The target is a Knr4/Smi1-like domain-containing protein from Hahella: MKVGKYELPKEIDSLIESGIWPLTDDQEFAQHEKMLIEKSMLSRVVIDEAKIYFYKPPFLNAKKRIEYGDDIVLSKFDSNENIDPEKLIILGDFGAGSDSFWGVYYKDELSAPIVIKEKWNENGKRLGWVELFSNFSELCELLEK

The starting design is a 70-residue minibinder: EFDELSPRVQFHILRSALRRLAAEGKIDSEEYRRVFDETARILLKGYGAEKYKDDSGRLSERKLYDLFNR

Predicted starting complex, target first:
Amino acid sequence: MKVGKYELPKEIDSLIESGIWPLTDDQEFAQHEKMLIEKSMLSRVVIDEAKIYFYKPPFLNAKKRIEYGDDIVLSKFDSNENIDPEKLIILGDFGAGSDSFWGVYYKDELSAPIVIKEKWNENGKRLGWVELFSNFSELCELLEK
Amino acid sequence: EFDELSPRVQFHILRSALRRLAAEGKIDSEEYRRVFDETARILLKGYGAEKYKDDSGRLSERKLYDLFNR
């Protein structure tokens, strides 16, 4: 599965086939009842968020989100950050109205992507994008079978 | 195509558009409500809308916001 020139992690295809990663709207909505990552595990890894939400395909990079007019995503790419919106494929959020996203980031075209998320301080101030995992397999280890 | 995107992605994009139009004074509160209700109906396809309605029977922005935030 590709977005632009970037091949997405093959684990996504495997997780879709096994029924873990959502493929349909109904499967995406099921996450309101039960998250894909156990809450106790999530709070150990993501201390500034209470929920995590995974989008069904098709996926968009942040540039395409901005082209669709998503001003909230646009606001995440200021001059103080070296994150290229074309290289960031947004795979989910931490709540639909949370204005906090996560995805895979391709530091260069030939490398496997890292997993990044937005970071927030105790006062709710955005601190920018941070690496959550150095590889996608680390995220997959948190998903319930 | 937009219609095939994740419902959550559709919601984020449409909400941004509505907020921009309202901030620019191009839609009034009735138009904002109507378009928001239609957006919510699209996003709730296949999920069941009744628990997202307010006491007047309209789709509730607050309840939909809480659903997608929680």

The site is a mix of acidic and aromatic residues. Target helices contribute Asp25, Glu28, Phe29, Tyr68 and Asp71, strands supply Asp93 and Phe101, and loops add Tyr53, Tyr55, Asp70, Ala96 and Asp99. The binder meets this surface mainly with its first helix and the loop leading into it. All structures here, and all verdicts on whether binding rises, falls or holds, are computed rather than measured.

## Mutant 1: V9M, H12M, L67Y

My guess from the modelling is that V9M, H12M and L67Y together weaken binding. In the baseline, the binder's first helix sets Val9 against the target's Tyr55 and Arg65, and His12 hydrogen-bonds to Asp93 and the Ala96 backbone. Leu67, in the third helix, touches the target's His32. Methionine cannot reproduce histidine's hydrogen bonding, but the mutant has no reliable docked structure, so the cause stays open.

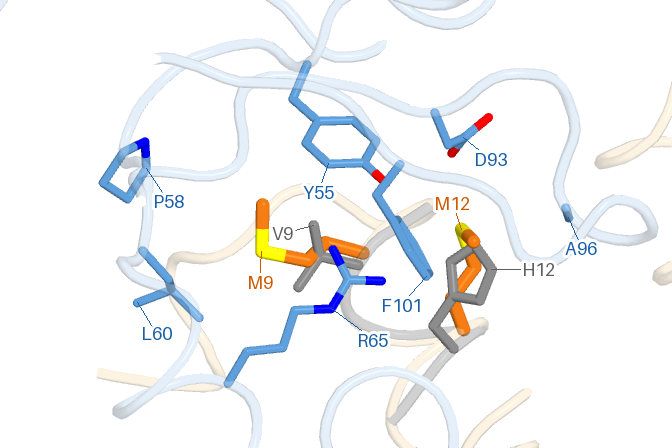
H12M and V9M near the target's Tyr55, Arg65, Asp93 and Phe101, with old side chains gray, new ones orange and target residues blue. These views use one predicted model apiece and draw its polar contacts as dashes; the text goes by what most predictions agree on, which may be fewer bonds.

## Mutant 2: D28G, G46T, L67V

When D28G, G46T and L67V enter the baseline, predicted binding improves. In the binder's second helix, Gly46 only grazes the target's Asp26, whereas threonine rests on Phe29, a contact that neighboring Tyr47 gives up. Binder loop position 28 makes no lasting contact either way, and Val67 loses the leucine's contact with His32. Threonine against an aromatic ring is a plausible source of the gain, though it is not tested alone. All three mutations carry forward.

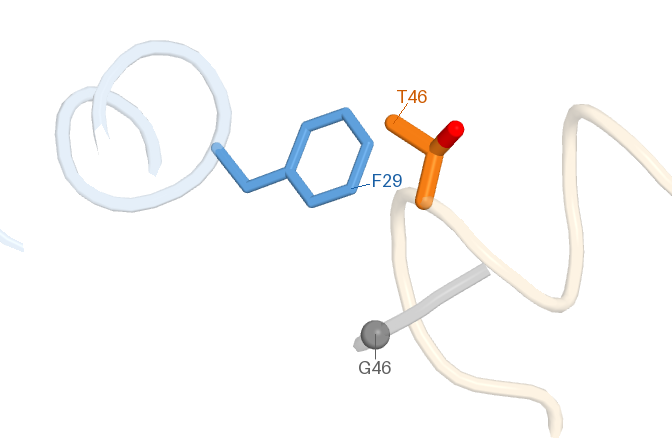
G46T beside the target's Phe29, with the old binder laid onto the new pose.

## Mutant 3: S16W

S16W modifies the first helix, and predicted affinity falls. The binder's Ser16 nestles against the target's Asp70 and hydrogen-bonds to the Asp71 backbone. Tryptophan trades both interactions for contact with Ile72, which suggests that a small polar group suits this spot better than a bulky ring.

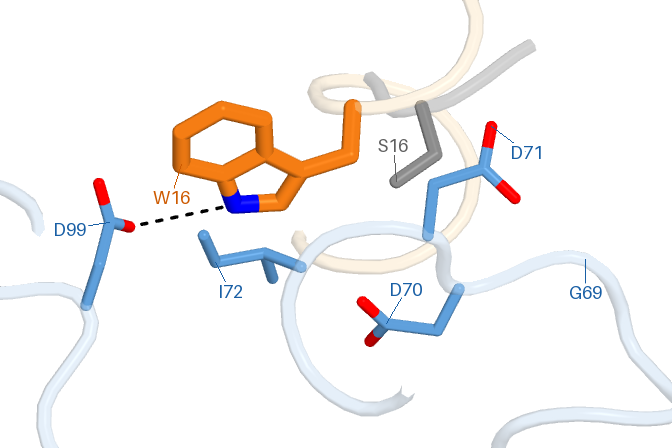
S16W with the target's Gly69, Asp70, Asp71, Ile72 and Asp99.

## Mutant 4: R70K

R70K is probably neutral for binding, according to the prediction. Neither side chain holds on to the target from the binder's last position, and the positive charge is preserved. The baseline keeps arginine.

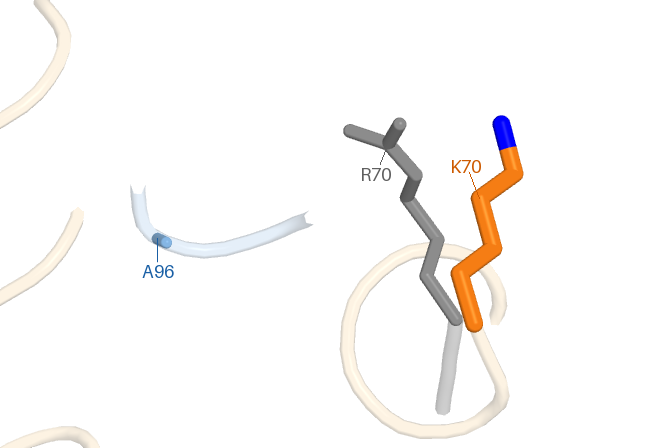
R70K near the target's Ala96.

## Mutant 5: E4A

Computed scoring places E4A about level with the baseline. In the binder's opening loop, both glutamate and alanine touch the target's Pro58 and hydrogen-bond to Lys56. That bond uses the binder's backbone, which likely explains why shortening the side chain matters so little. Glu4 stays.

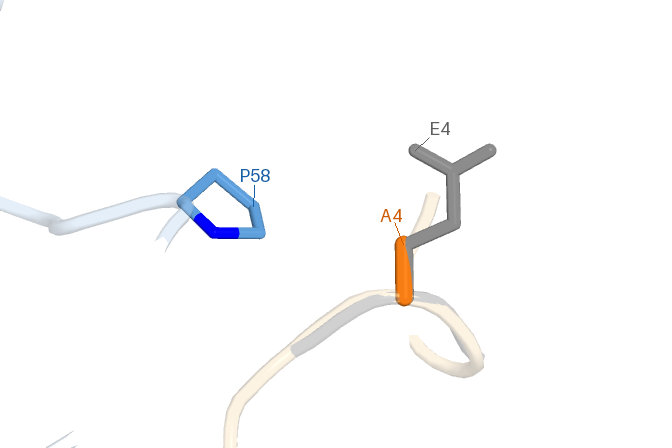
E4A beside the target's Pro58.

## Mutant 6: F11Y

The model estimates that F11Y boosts binding. The mutation adds a hydroxyl to a ring in the first helix, yet neither residue touches the target consistently. The binder's Pro7 gains contact with the target's Glu28, hinting at a small shift in seating, but the contacts offer no direct explanation. Tyr11 joins the baseline.

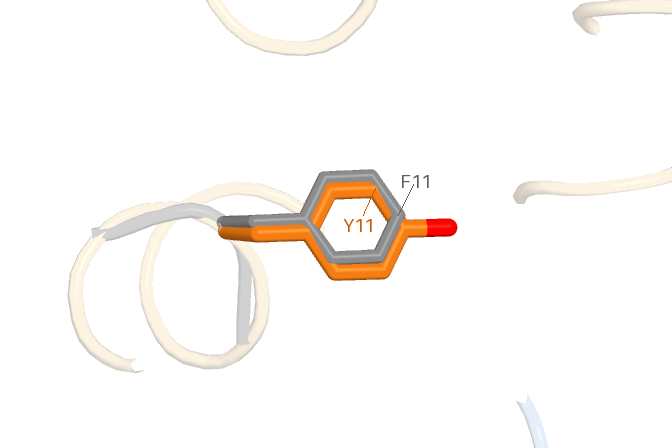
F11Y, with no target residue close enough to be drawn.

## Mutant 7: V67L

I expect V67L, which restores the original leucine, to strengthen binding. Valine makes no lasting contact from the third helix, while the longer leucine reaches the target's Ala96. The binder's Tyr47 also settles against Asp93. Extra hydrophobic reach seems to help, and mutant 2 probably gained in spite of its valine.

Leu67 is kept. In this new baseline, the binder's Tyr11 also touches the target's Ala96, Arg70 reaches Gly97, and Arg8 forms a salt bridge with Glu28.

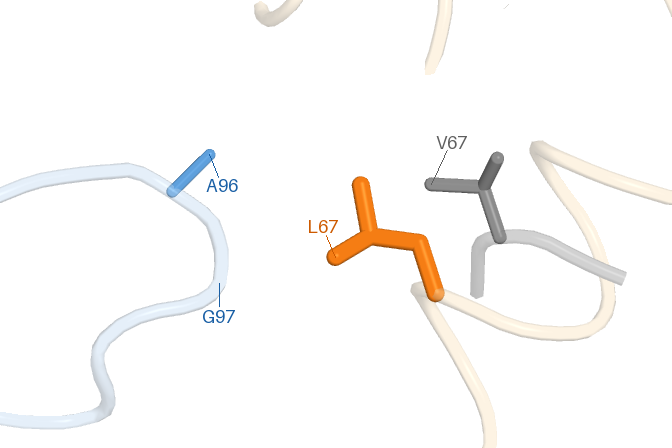
V67L next to the target's Ala96 and Gly97.

## Mutant 8: L5M

With L5M in the baseline, modelled binding holds steady. Both hydrophobic side chains lie against the target's Leu60 and Tyr68, so this patch seems to accept either shape. The binder's Phe2 slips off Tyr68 and Arg20 loosens against Gly69, at no clear cost. Leu5 remains.

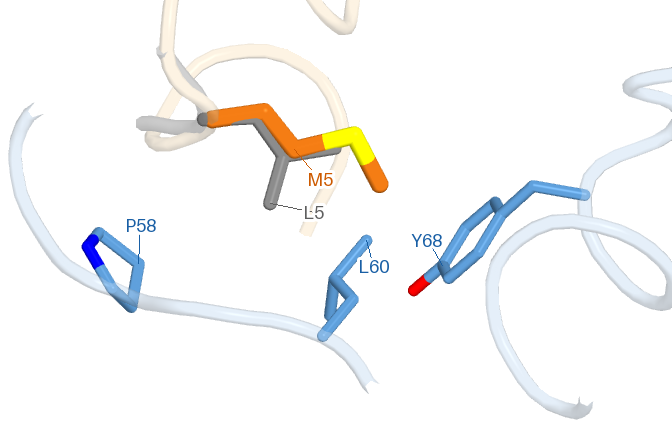
L5M among the target's Pro58, Leu60 and Tyr68.

## Mutant 9: R8E

R8E reverses a charge in the first helix, and predicted affinity falls sharply. The binder's Arg8 lies along the target's Tyr53 and Tyr55 and holds Glu28 through hydrogen bonds and a salt bridge. The mutant cannot be placed on the target with confidence. A glutamate this close to Glu28 and Asp93 would plausibly turn attraction into repulsion.

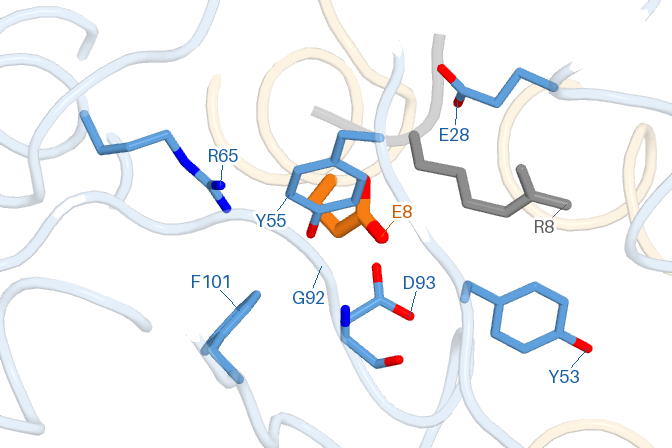
R8E near the target's Glu28, Tyr53, Tyr55 and Asp93, with the mutant laid onto the earlier design's pose.

## Mutant 10: R70L

R70L comes out as a probably weaker binder. The binder's Arg70 now touches the target's Gly97 and hydrogen-bonds to its backbone, while leucine does neither. Lysine was tolerated before that contact appeared, so a long, positive side chain may be what suits this end of the chain.

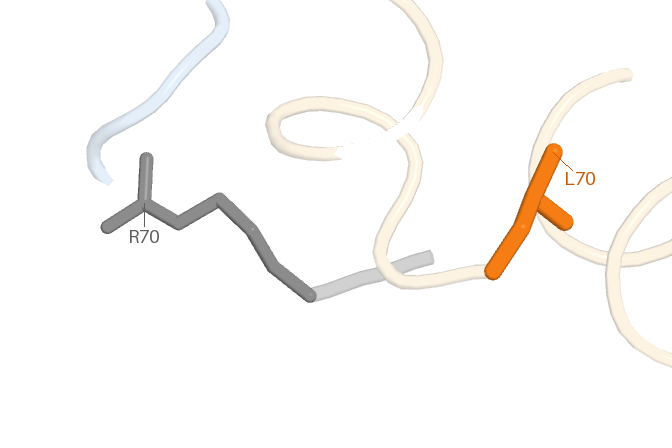
R70L, with the old binder laid onto the new pose and no target residue close enough to be drawn.

## Mutant 11: Y11L

The prediction puts Y11L far below the baseline. Leucine loses the tyrosine's contact with the target's Ala96. The binder's Arg8 also shifts its salt bridge from Glu28 to Asp93 and drops its hydrogen bond to the Glu28 backbone. Since phenylalanine also trails tyrosine, the ring and its hydroxyl may both help seat the first helix.

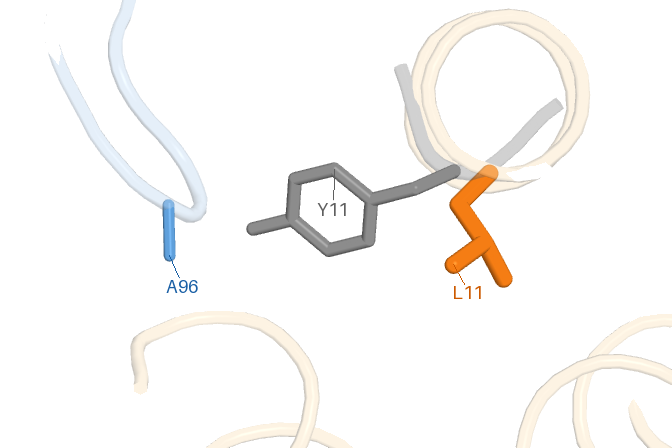
Y11L beside the target's Ala96.

## Mutant 12: R8H, R20L, R70T

Our model estimates that R8H, R20L and R70T greatly diminish binding. The binder's His8 stays against the target's Tyr53 and Tyr55 and hydrogen-bonds to His32 and Asp93, but lets go of Glu28. Leu20 loses the arginine's salt bridge to Asp71 and its hold on Gly69, and Thr70 loses Gly97. The binder's Tyr47 also leaves Tyr53 and Asp93. Removing three positive charges facing an acidic site is a likely cause, though their shares cannot be separated.

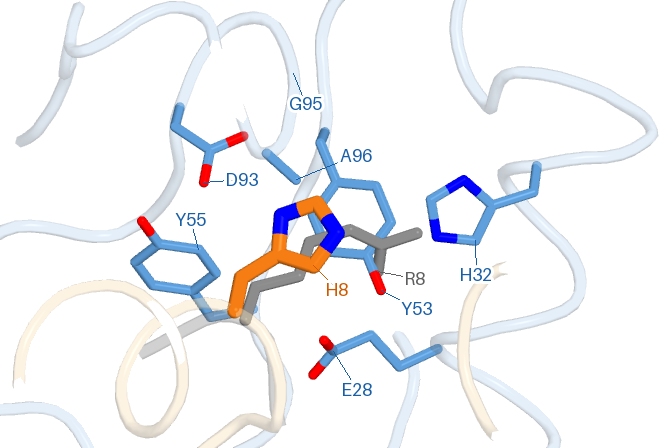
R8H among the target's Glu28, His32, Tyr53, Tyr55 and Asp93.

## Mutant 13: L67A

My prediction is that L67A weakens binding. Like valine, alanine falls short of the target's Ala96, and the binder's Arg8 again swaps Glu28 for Asp93. Both shorter side chains trail leucine, supporting the idea that this position needs its reach.

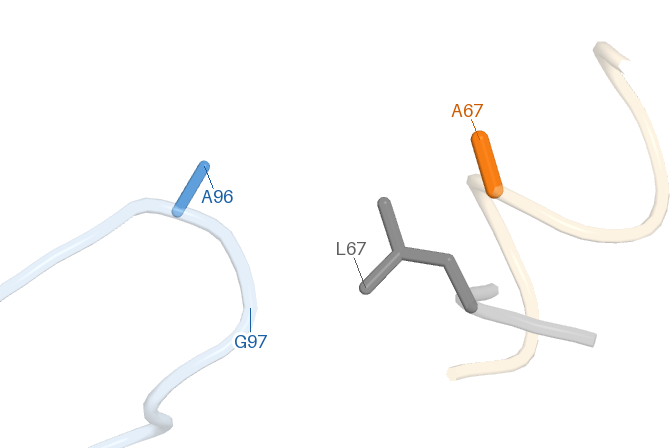
L67A next to the target's Ala96 and Gly97.

## Mutant 14: P7I, V9A, R15L

When P7I, V9A and R15L are introduced, computed binding declines steeply. At the start of the first helix, Pro7 fits against the target's Asp25, Glu28, Phe29 and Lys56, whereas isoleucine only brushes Glu28. Ala9 keeps Arg65 but loses Tyr55, and Leu15 exchanges a salt bridge with Asp99 for contact with Ile72. The binder's Arg8 loses hydrogen bonds to Glu28 too. Poorer fit and lost charge pairing could both contribute.

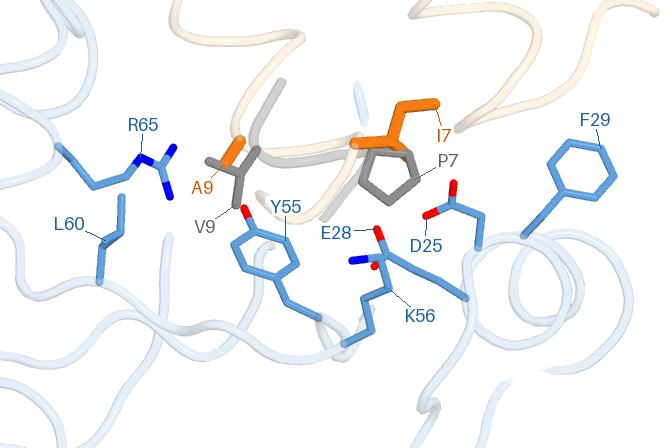
P7I and V9A with the target's Asp25, Glu28, Phe29, Tyr55, Lys56 and Arg65.

## Mutant 15: T46K

T46K alters the second helix, and modelled affinity drops a long way. Lysine keeps the threonine's contact with the target's Phe29 and even adds a salt bridge to Asp25. However, the binder's Arg8 moves from Glu28 to Asp93, and Tyr11 leaves Ala96. The long side chain may unsettle the first helix, at a cost that the new charge pair does not repay.

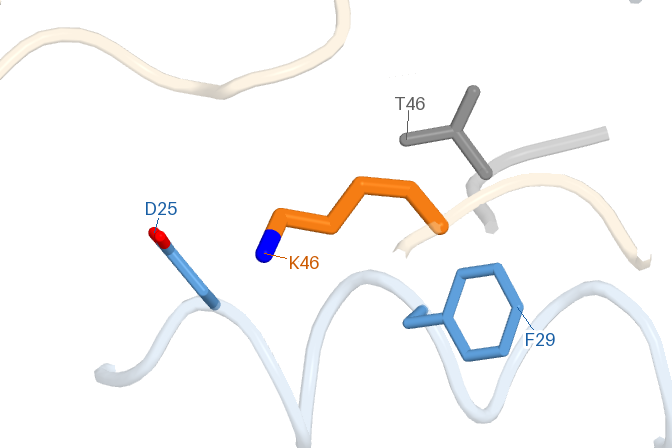
T46K beside the target's Asp25 and Phe29.

## Mutant 16: Y11W, H12K, S16N

Y11W, H12K and S16N together give what is probably a much weaker binder. In the baseline, these first-helix positions engage the target's Ala96 (Tyr11), Asp93 and Phe101 (His12), and Asp70 and Asp71 (Ser16). No trustworthy complex emerges for the mutant. Three larger or longer side chains may crowd the interface, but none can be singled out.

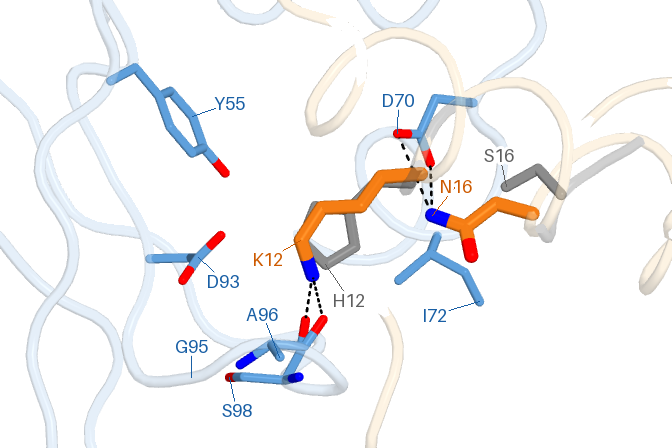
H12K and S16N near the target's Tyr55, Asp70, Ile72, Asp93 and Ala96.

## Mutant 17: H12Y, S16N, G48Y

Computed scoring ranks H12Y, S16N and G48Y far below the baseline. The binder's Tyr12 touches the target's Asp93 and Phe101 but lacks histidine's hydrogen bond. Asn16 bonds to Asp70 and meets Ile72, giving up the Asp71 backbone. In a binder loop, Tyr48 leans on His32 and Ala96, where glycine only skims His32. Arg8 again shifts to Asp93. The added bulk seems not to offset the lost polar contacts, though the three effects are entangled.

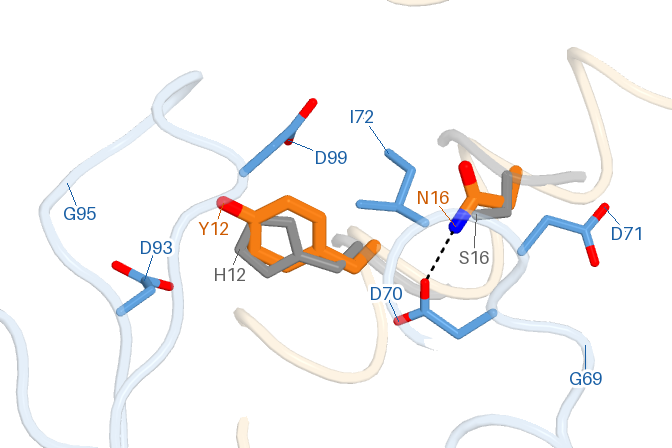
H12Y and S16N with the target's Asp70, Asp71, Ile72, Asp93 and Asp99.

## What the target wants

The best design overall is mutant 7: EFDELSPRVQYHILRSALRRLAAEGKIGSEEYRRVFDETARILLKTYGAEKYKDDSGRLSERKLYDLFNR

It differs from the start by F11Y, D28G and G46T. Its predicted binding is far better, and its interface is modelled with confidence.

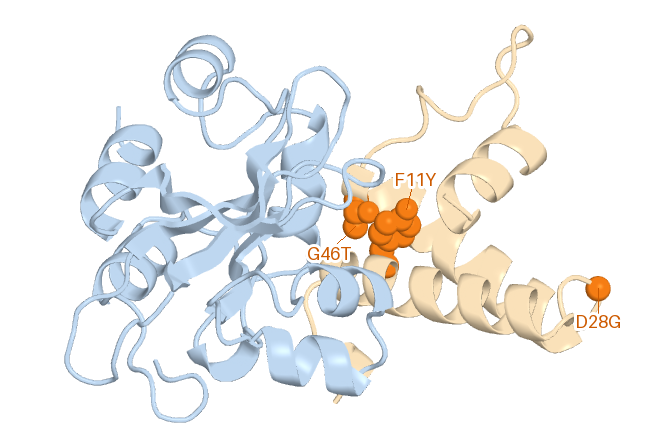
The final complex, with the target pale blue, the binder pale orange and side chains that differ from the start as orange spheres.

The predictions favor a first helix that meets the target's acids with well-placed polar side chains. Single mutations support the binder's Arg8 against Glu28, Tyr53 and Tyr55, a small Ser16 beside Asp70 and Asp71, and Tyr11 near Ala96. The binder's Pro7, Val9, His12, Arg15 and Arg20 also look worth keeping, though they change only in combination.

Elsewhere on the binder, the models prefer compact Thr46 on the target's Phe29, Leu67 reaching Ala96, and a basic residue at position 70. Tyr47 engages the target's Tyr53 and Asp93 but is never varied. The opening loop is more forgiving, accepting alanine at position 4 and methionine at 5.

The predictions argue against negative charge at binder position 8, bulk at 16, leucine at 11 or 70, lysine at 46 and shorter side chains at 67. Several weaker mutants gain contacts while loosening Arg8's grip on the target's Glu28, so judge each new contact by what it displaces.